# Substitutions in a minibinder against a Sneathiella YraN family protein

Target sequence: MTADQLESKRLHFKKGQRAETVAAFYLRLKGYRIVARQLKTPQGEIDIIAKKGQTLIAVEVKFRPSLEEGLLAVSQLQQQRISRALCNLTAKKSQYSQMDLRHDVIVVRNFKSRPIHVKNAW

Starting binder sequence: DEDDFISAKELKEFVGGDPDLLDKIRKQFGAFLSDDGDITAASVRSGKAAKKLSSPDAAVAERAWRRFMKEVVKEVRRQRRRRRRQ

Predicted starting complex, target first:
Amino acid sequence: MTADQLESKRLHFKKGQRAETVAAFYLRLKGYRIVARQLKTPQGEIDIIAKKGQTLIAVEVKFRPSLEEGLLAVSQLQQQRISRALCNLTAKKSQYSQMDLRHDVIVVRNFKSRPIHVKNAW
Amino acid sequence: DEDDFISAKELKEFVGGDPDLLDKIRKQFGAFLSDDGDITAASVRSGKAAKKLSSPDAAVAERAWRRFMKEVVKEVRRQRRRRRRQ
């Protein structure tokens, strides 16, 4: 791997972290409370877990130029892993056992445009 | 990079450093970002999402977000300059 390729990977990783932080901020402006970020479990990893009212959401954040590209970037395998991880969290923590579960995607296209929040993405 | 936009750490510090500021921003700005304008996977498949994203309400929300983010970047840069002068 060349030095240019390594730098490109590092820049992409930084942009992904910025996108996740922008998405979390956007959710807070919409009234969500952030429960956790970058939750790693044996079942999978969830970028953001948030709640509002009686709804607990798992949010996958994608940094892509368009809504369609962002949605296509979430594979069925990743969807299954996130769903299992969220379900396992509610099984372990009784405070979430009565909540309605939802799986959302936030597509961050760039850092100047408003994020696109897709509810019930799967 | 960091010169084009604020870092994740800086945004966290800005938002988390003053909970009253976050509440004030949410009151003034959140009306334009309400869940009523949200998109679903079904609406993407049906083409209805494109109409929502092209609507006058979406255009207002987009302009408000851009204006807000410009002010956040300005304030973070101002705080950097003040700390270096101290």

The 86-residue, largely helical binder covers a target helix carrying T21, V22, F25, Y26, L29 and K30, and the adjoining loop and strand from target F111 to A121. All structures and binding outcomes here are computed rather than measured. Each heading gives binder substitutions made together in the best design so far.

## 1. L22→K, L33→M, V44→A

Binder L22 rests on target F25, L33 on target Y26 and L29, and V44 on target L71. The predicted change in binding is a large decrease.

No reliable pose emerges. Putting a charge against an aromatic ring and shortening V44 may both cost hydrophobic contact.

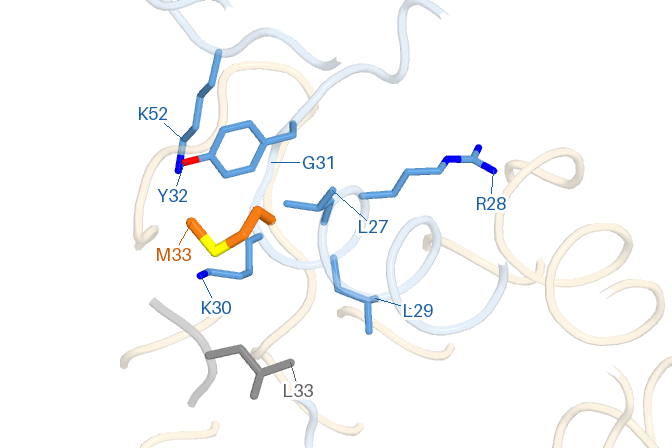
L33→M near target L29 and K30, overlaid on the earlier pose, with the old side chain gray, the new one orange and target residues blue. Dashes in these pictures mark polar contacts in a single prediction; a bond that most other predictions lack is treated as absent in the text.

## 2. K12→Y, D38→Q

Binder K12, in helix 1, touches target T21 near the like-charged R37, while loop residue D38 forms salt bridges with target K30 and K119. We would expect this mutant to bind far more weakly than the best design so far.

Its placement is uncertain. Neutral glutamine cannot form salt bridges, a plausible cost, although the bulky tyrosine may contribute.

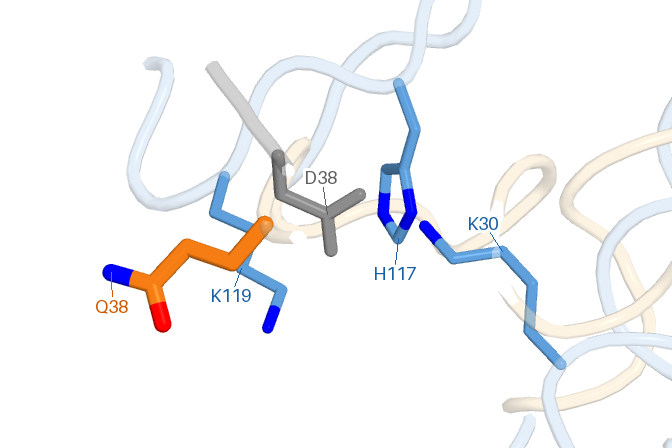
D38→Q with target K30, H117 and K119, overlaid on the earlier pose.

## 3. A58→K, W65→N

In binder helix 5, A58 grazes target R114. W65 lies against target V22, F25, Y26 and S113 to P115, hydrogen bonding to the S113 backbone. Engineered into the best design so far, the pair is predicted to loosen binding greatly.

The model settles on no dependable pose. Asparagine probably cannot fill the indole's space, and the lysine may repel target R114.

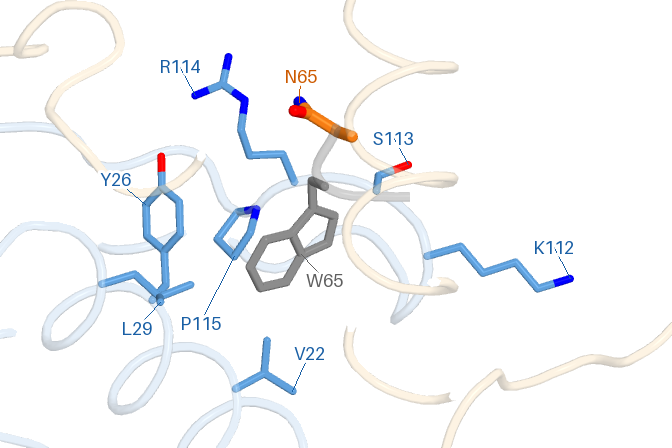
W65→N among target V22, Y26 and P115, overlaid on the earlier pose.

## 4. T40→G, A41→V, M69→W

Binder T40 brushes target V118 and K119, and M69 brushes target F25. A41 touches target A121 and makes a backbone hydrogen bond with target K119. Evaluated together, the substitutions hurt predicted binding.

W69 reaches target V22 and F111, but V41 lacks the backbone bond and binder L11 leaves target F25. A flexible glycine beside a branched valine may unsettle the local backbone.

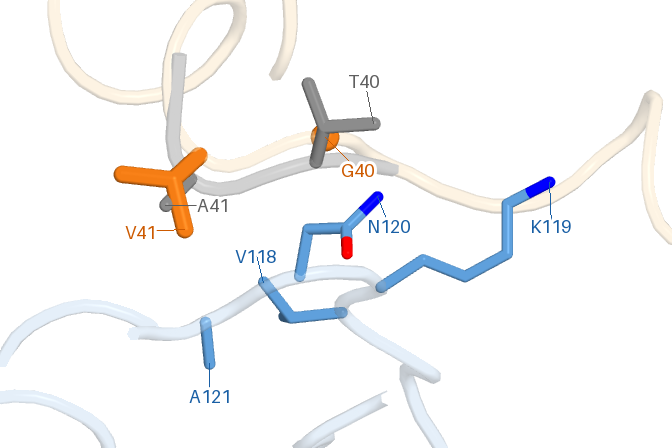
A41→V and T40→G beside target V118 to A121.

## 5. V15→Y, D35→W, W65→T

Binder V15 contacts target F25, D35 pairs with target K30, K52 and K119, and W65 bridges the target's helix and loop. With these substitutions, the modelled complex weakens sharply.

No trustworthy arrangement is found. Removing both the carboxylate and the broad ring at 65 probably sacrifices electrostatic and packing support together.

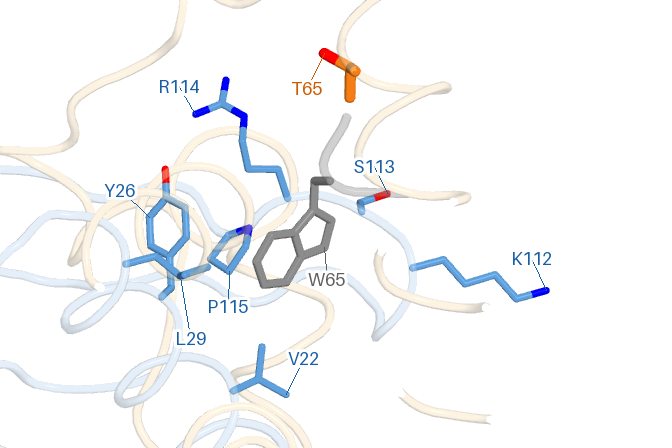
W65→T near target V22, Y26 and R114, overlaid on the earlier pose.

## 6. D1→N, A41→F, A61→G

Binder D1 has no steady partner, A41 adjoins target K119 and A121, and A61 leans on target R114. The computed effect on binding is a steep drop.

The pose is unresolved. Phenylalanine may crowd position 41, and glycine may destabilize helix 5.

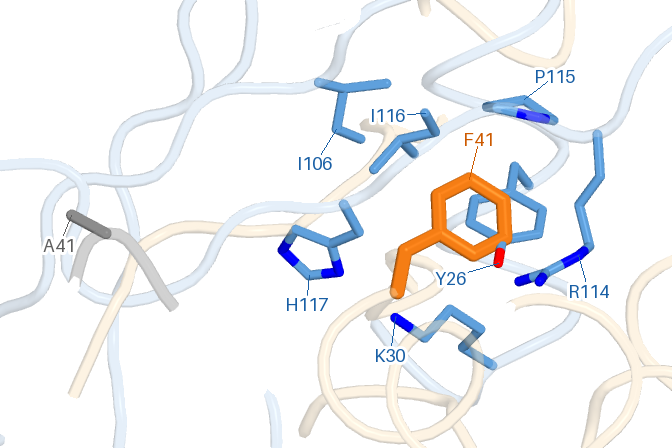
A41→F with target Y26, I116 and H117, overlaid on the earlier pose.

## 7. L22→A, W65→Y

Binder L22, in helix 2, and W65 both touch target F25, with W65 also spanning target S113 to P115. Binding should be far weaker, by prediction, than for the best design so far.

The binder cannot be placed with confidence. Tyrosine is aromatic but may not match the indole's shape, and alanine offers less hydrophobic surface than leucine.

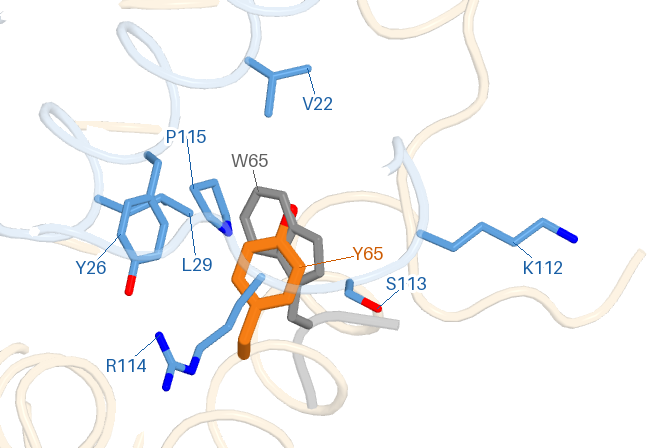
W65→Y among target V22, Y26 and P115.

## 8. K12→L, E62→Q, F68→L

Binder K12 touches target T21 near R37, E62 hydrogen bonds to target S113 and the R114 backbone, and F68 covers target F25 and L29. Introduced together, the substitutions are predicted to tighten binding, and they are carried forward.

L12 keeps the T21 contact without a positive charge near R37. Q62 bonds to the target backbone at K112 and R114, and L68 retains F25 alone. Relief of repulsion and the amide's ability to donate hydrogen bonds are plausible reasons, though neither is isolated.

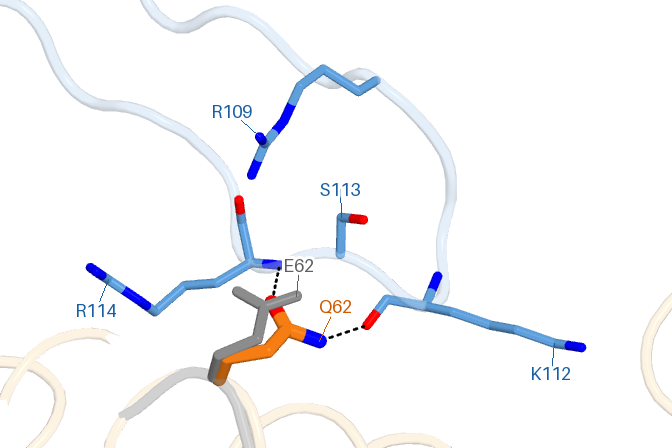
E62→Q beside target K112, S113 and R114.

## 9. L33→F, I39→V

Binder L33 sits on target Y26 and L29. I39 touches target L67, I116 and V118, with backbone hydrogen bonds to target H117 and K119. On evaluation, the pair helps predicted binding and joins the best design so far.

F33 additionally reaches target R114, while V39 keeps the backbone bonds but packs only on V118. Binder V44 gains target L67 and binder L68 regains target L29. The larger ring and smaller valine may seat the binder better, even though binder D38 and A41 lose their bonds to target K119.

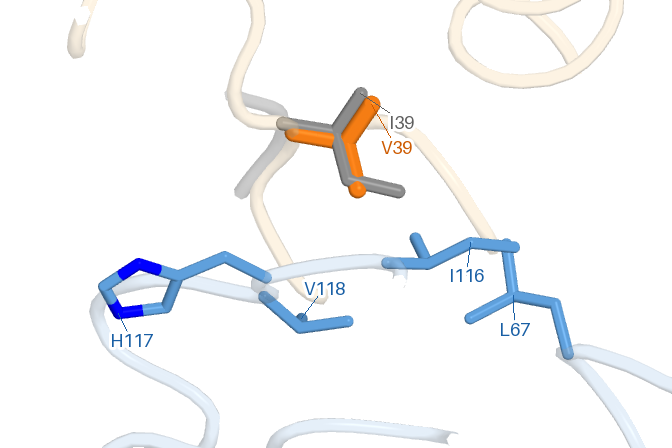
I39→V with target L67 and I116 to V118.

## 10. S34→Y, A61→I

Binder S34 lies at the edge of target K30, and A61 against target R114. Owing to these substitutions, the computed complex weakens.

Y34 finds no stable partner and I61 merely keeps R114, so the extra bulk seems to earn little. The contacts do not clearly explain the decline.

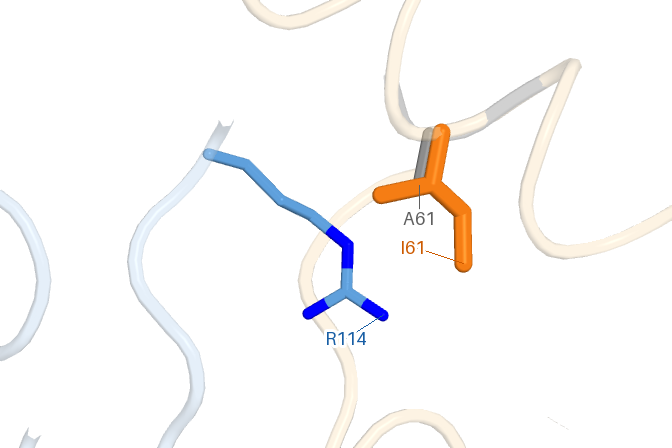
A61→I against target R114.

## 11. T40→V, W65→Q

Binder T40 skims target V118 and K119, while W65 packs between the target's helix and loop. The prediction is a large decrease in binding.

No credible pose results. Glutamine can hydrogen bond but lacks a broad flat face, the likelier problem, although V40 may share responsibility.

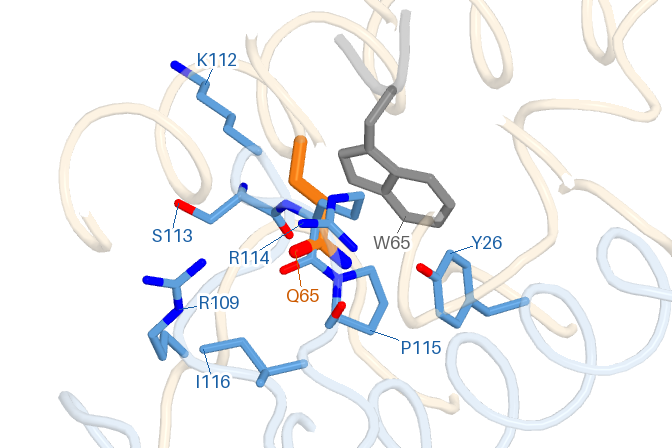
W65→Q near target Y26 and K112 to P115, overlaid on the earlier pose.

## 12. F5→M, I6→F, G16→E

Binder F5 now only grazes target R18, the I6 backbone hydrogen bonds to that arginine, and G16 lightly touches target R28. We would expect stronger binding than for the best design so far, which this mutant replaces.

M5 packs on target F111 and K112, F6 keeps the hydrogen bond and covers target R18 and V22, and E16 forms a salt bridge with R28. Together they appear to secure the N-terminal loop and helix 1 through added packing and charge pairing.

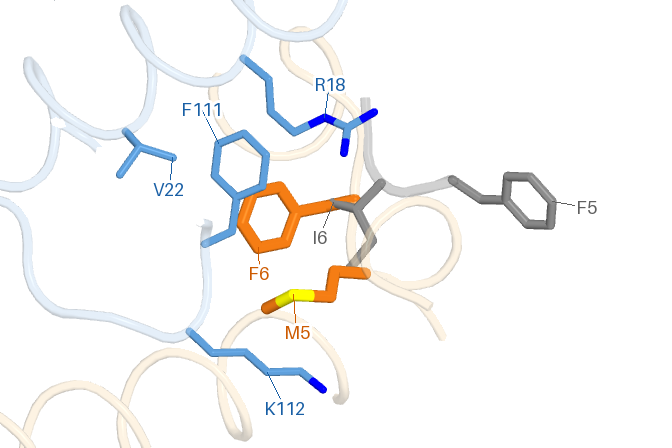
F5→M and I6→F with target R18, V22, F111 and K112, the old binder overlaid on the new pose.

## 13. T40→L, A41→L, A61→D

Binder T40 borders target V118 and K119, A41 meets target A121 and bonds to the K119 backbone, and A61 touches target R114. Built into the best design so far, the substitutions loosen predicted binding greatly.

L40 packs on K119, but L41 loses the backbone bond and D61 touches R114 without a salt bridge. Binder V44 also leaves target L67. Larger side chains may push this region away from the target strand.

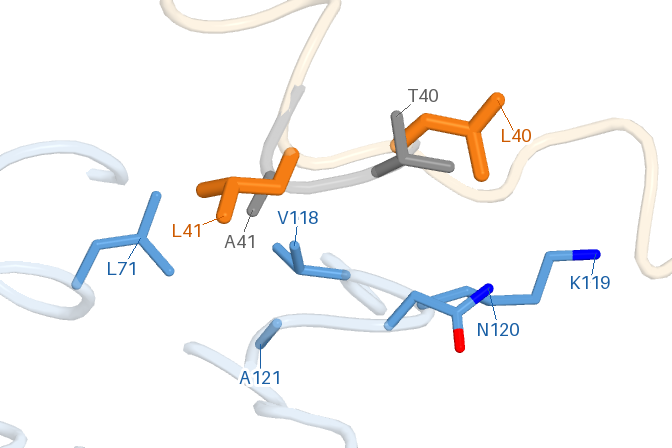
A41→L and T40→L near target L71 and V118 to A121.

## 14. D3→S, L12→F, L68→I

Binder D3 forms a salt bridge with target R18, L12 lightly contacts target T21 and R37, and L68 rests on target F25. Assessed as a set, the substitutions hurt predicted binding.

F12 packs on T21 and I68 adds target L29, but S3 has no lasting contact and binder F6 loses R18. Releasing that arginine probably outweighs the added packing.

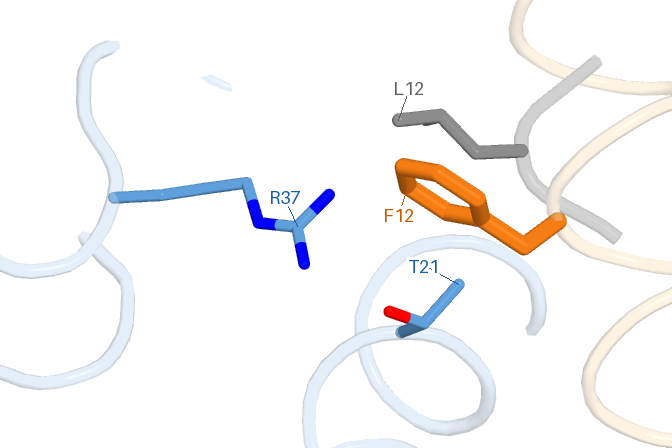
L12→F beside target T21 and R37.

## 15. W65→M, R66→E

Binder W65 now contacts target V22, Y26 and K112 to P115, bonding to the target backbone at F111 and S113. R66 just reaches target K112. Owing to this pair, the modelled complex weakens severely.

M65 retains only R114, and E66 makes no salt bridge with K112. A flexible hydrophobic chain apparently cannot supply the indole's breadth or its hydrogen bond donor.

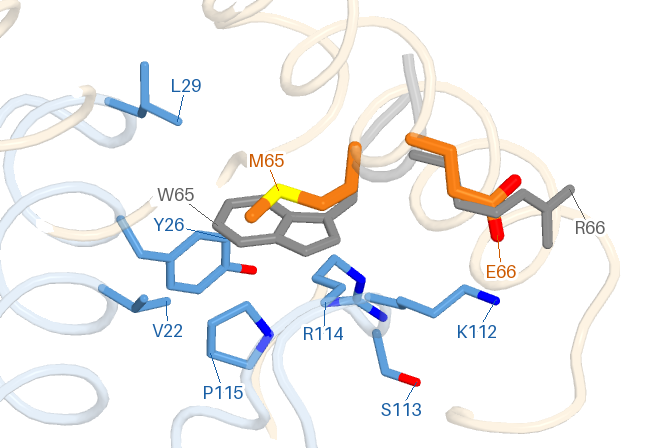
W65→M and R66→E near target Y26 and K112 to P115.

## 16. E16→V, V39→I, W65→L

Binder E16 pairs with target R28, V39 runs along target H117 to K119, and W65 links the target's helix and loop. The computed change in binding is a large decrease.

V16 gives up the salt bridge and L65, like methionine, holds only target R114. These losses probably outweigh the contacts I39 recovers with target L67 and I116.

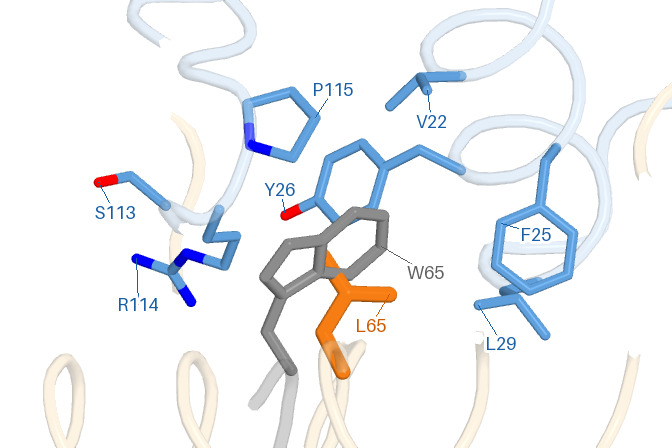
W65→L among target V22, Y26 and R114.

## 17. L11→H, L53→W, A61→Y

Binder L11 packs against target T21 and V22, L53 in helix 4 against target I116, and A61 against target R114. We would expect much weaker binding than for the best design so far.

W53 and Y61 keep the same partners, but H11 disengages and binder F6 loses target V22 and its hydrogen bond to target R18. Polar histidine may suit this hydrophobic spot poorly, displacing the N-terminal region.

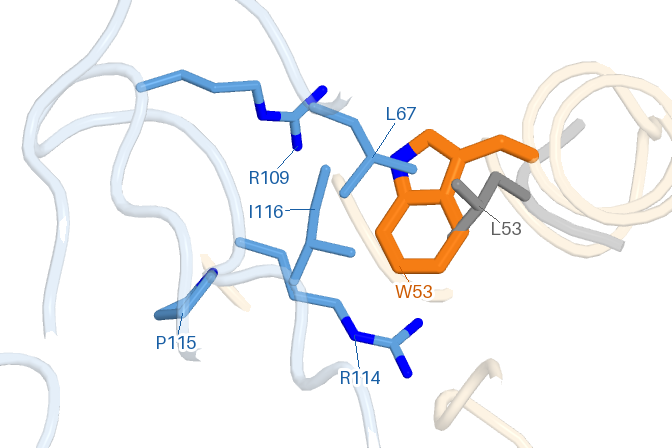
L53→W near target L67, R114 and I116.

## 18. D1→Y, A58→E

Binder D1 now forms a salt bridge with target K112, and A58 is on the fringe of target R114. Placed in the best design so far, the pair is predicted to loosen binding.

E58 gains a salt bridge with R114, but Y1 makes no persistent contact, and binder M5 and Q62 both lose K112. The new charge pair seems not to repay the lost hold on that lysine.

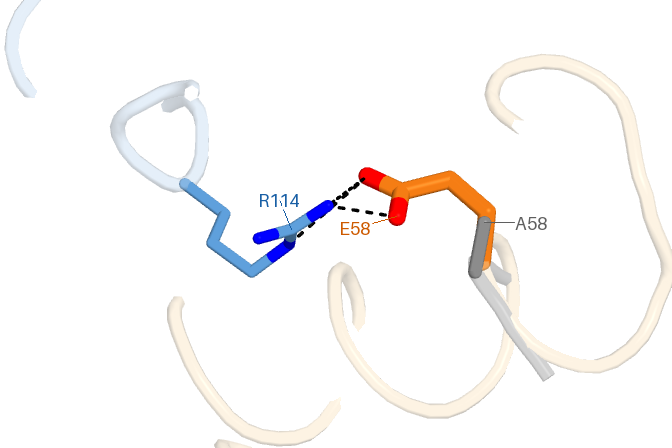
A58→E beside target R114.

## 19. L11→S, V39→I, L53→E

Binder L11 covers target T21 and V22, V39 bonds to the target backbone at H117 and K119, and L53 touches target I116. On evaluation, the substitutions hurt predicted binding badly.

S11 detaches, and binder F6 slips as it does alongside H11. I39 packs more widely but loses the H117 bond, while E53 trades I116 for a salt bridge with target R114. The parallel with histidine suggests that position 11 needs a hydrophobic side chain.

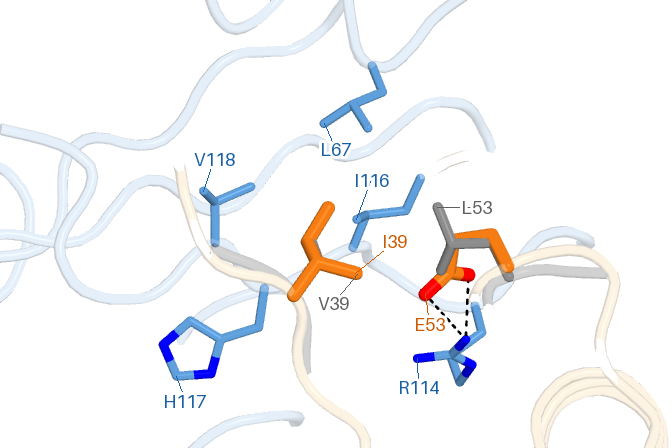
V39→I and L53→E with target L67, R114 and I116 to V118.

## The final design and what the target favors

The best design overall is mutant 12, which includes the substitutions of mutants 8 and 9. Its modelled interface is confident, and its predicted binding is far better than the starting binder's.

Final binder sequence: DEDDMFSAKELLEFVEGDPDLLDKIRKQFGAFFSDDGDVTAASVRSGKAAKKLSSPDAAVAQRAWRRLMKEVVKEVRRQRRRRRRQ

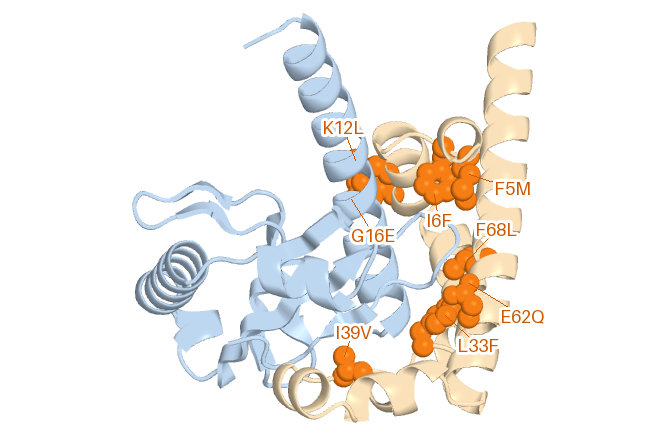
The final complex, with the target pale blue, the binder pale orange and side chains that differ from the start as orange spheres.

Although no substitution is tested alone, the predictions favor tryptophan at binder position 65, packing and hydrogen bonding between the target's helix and its F111 to P115 loop. Every mutant replacing it fares far worse. They also favor hydrophobic binder residues around it: M5 on target F111, F6 and L11 on target V22, V15, L22 and L68 on target F25, F33 on target Y26 and L29, and L53 on target I116. Along the target strand, the preference is for compact binder V39 and A41 making backbone hydrogen bonds, with V44 against target L67 and L71.

The target's basic residues favor acidic partners: binder D1 for target K112, D3 for R18, E16 for R28, and D35 and D38 for K30. Neutral L12 and Q62 also belong to the favored design. The predictions argue against removing these acids, making position 11 polar, enlarging A41 or replacing A61. A new salt bridge to target R114 does not appear to make up for contacts lost elsewhere.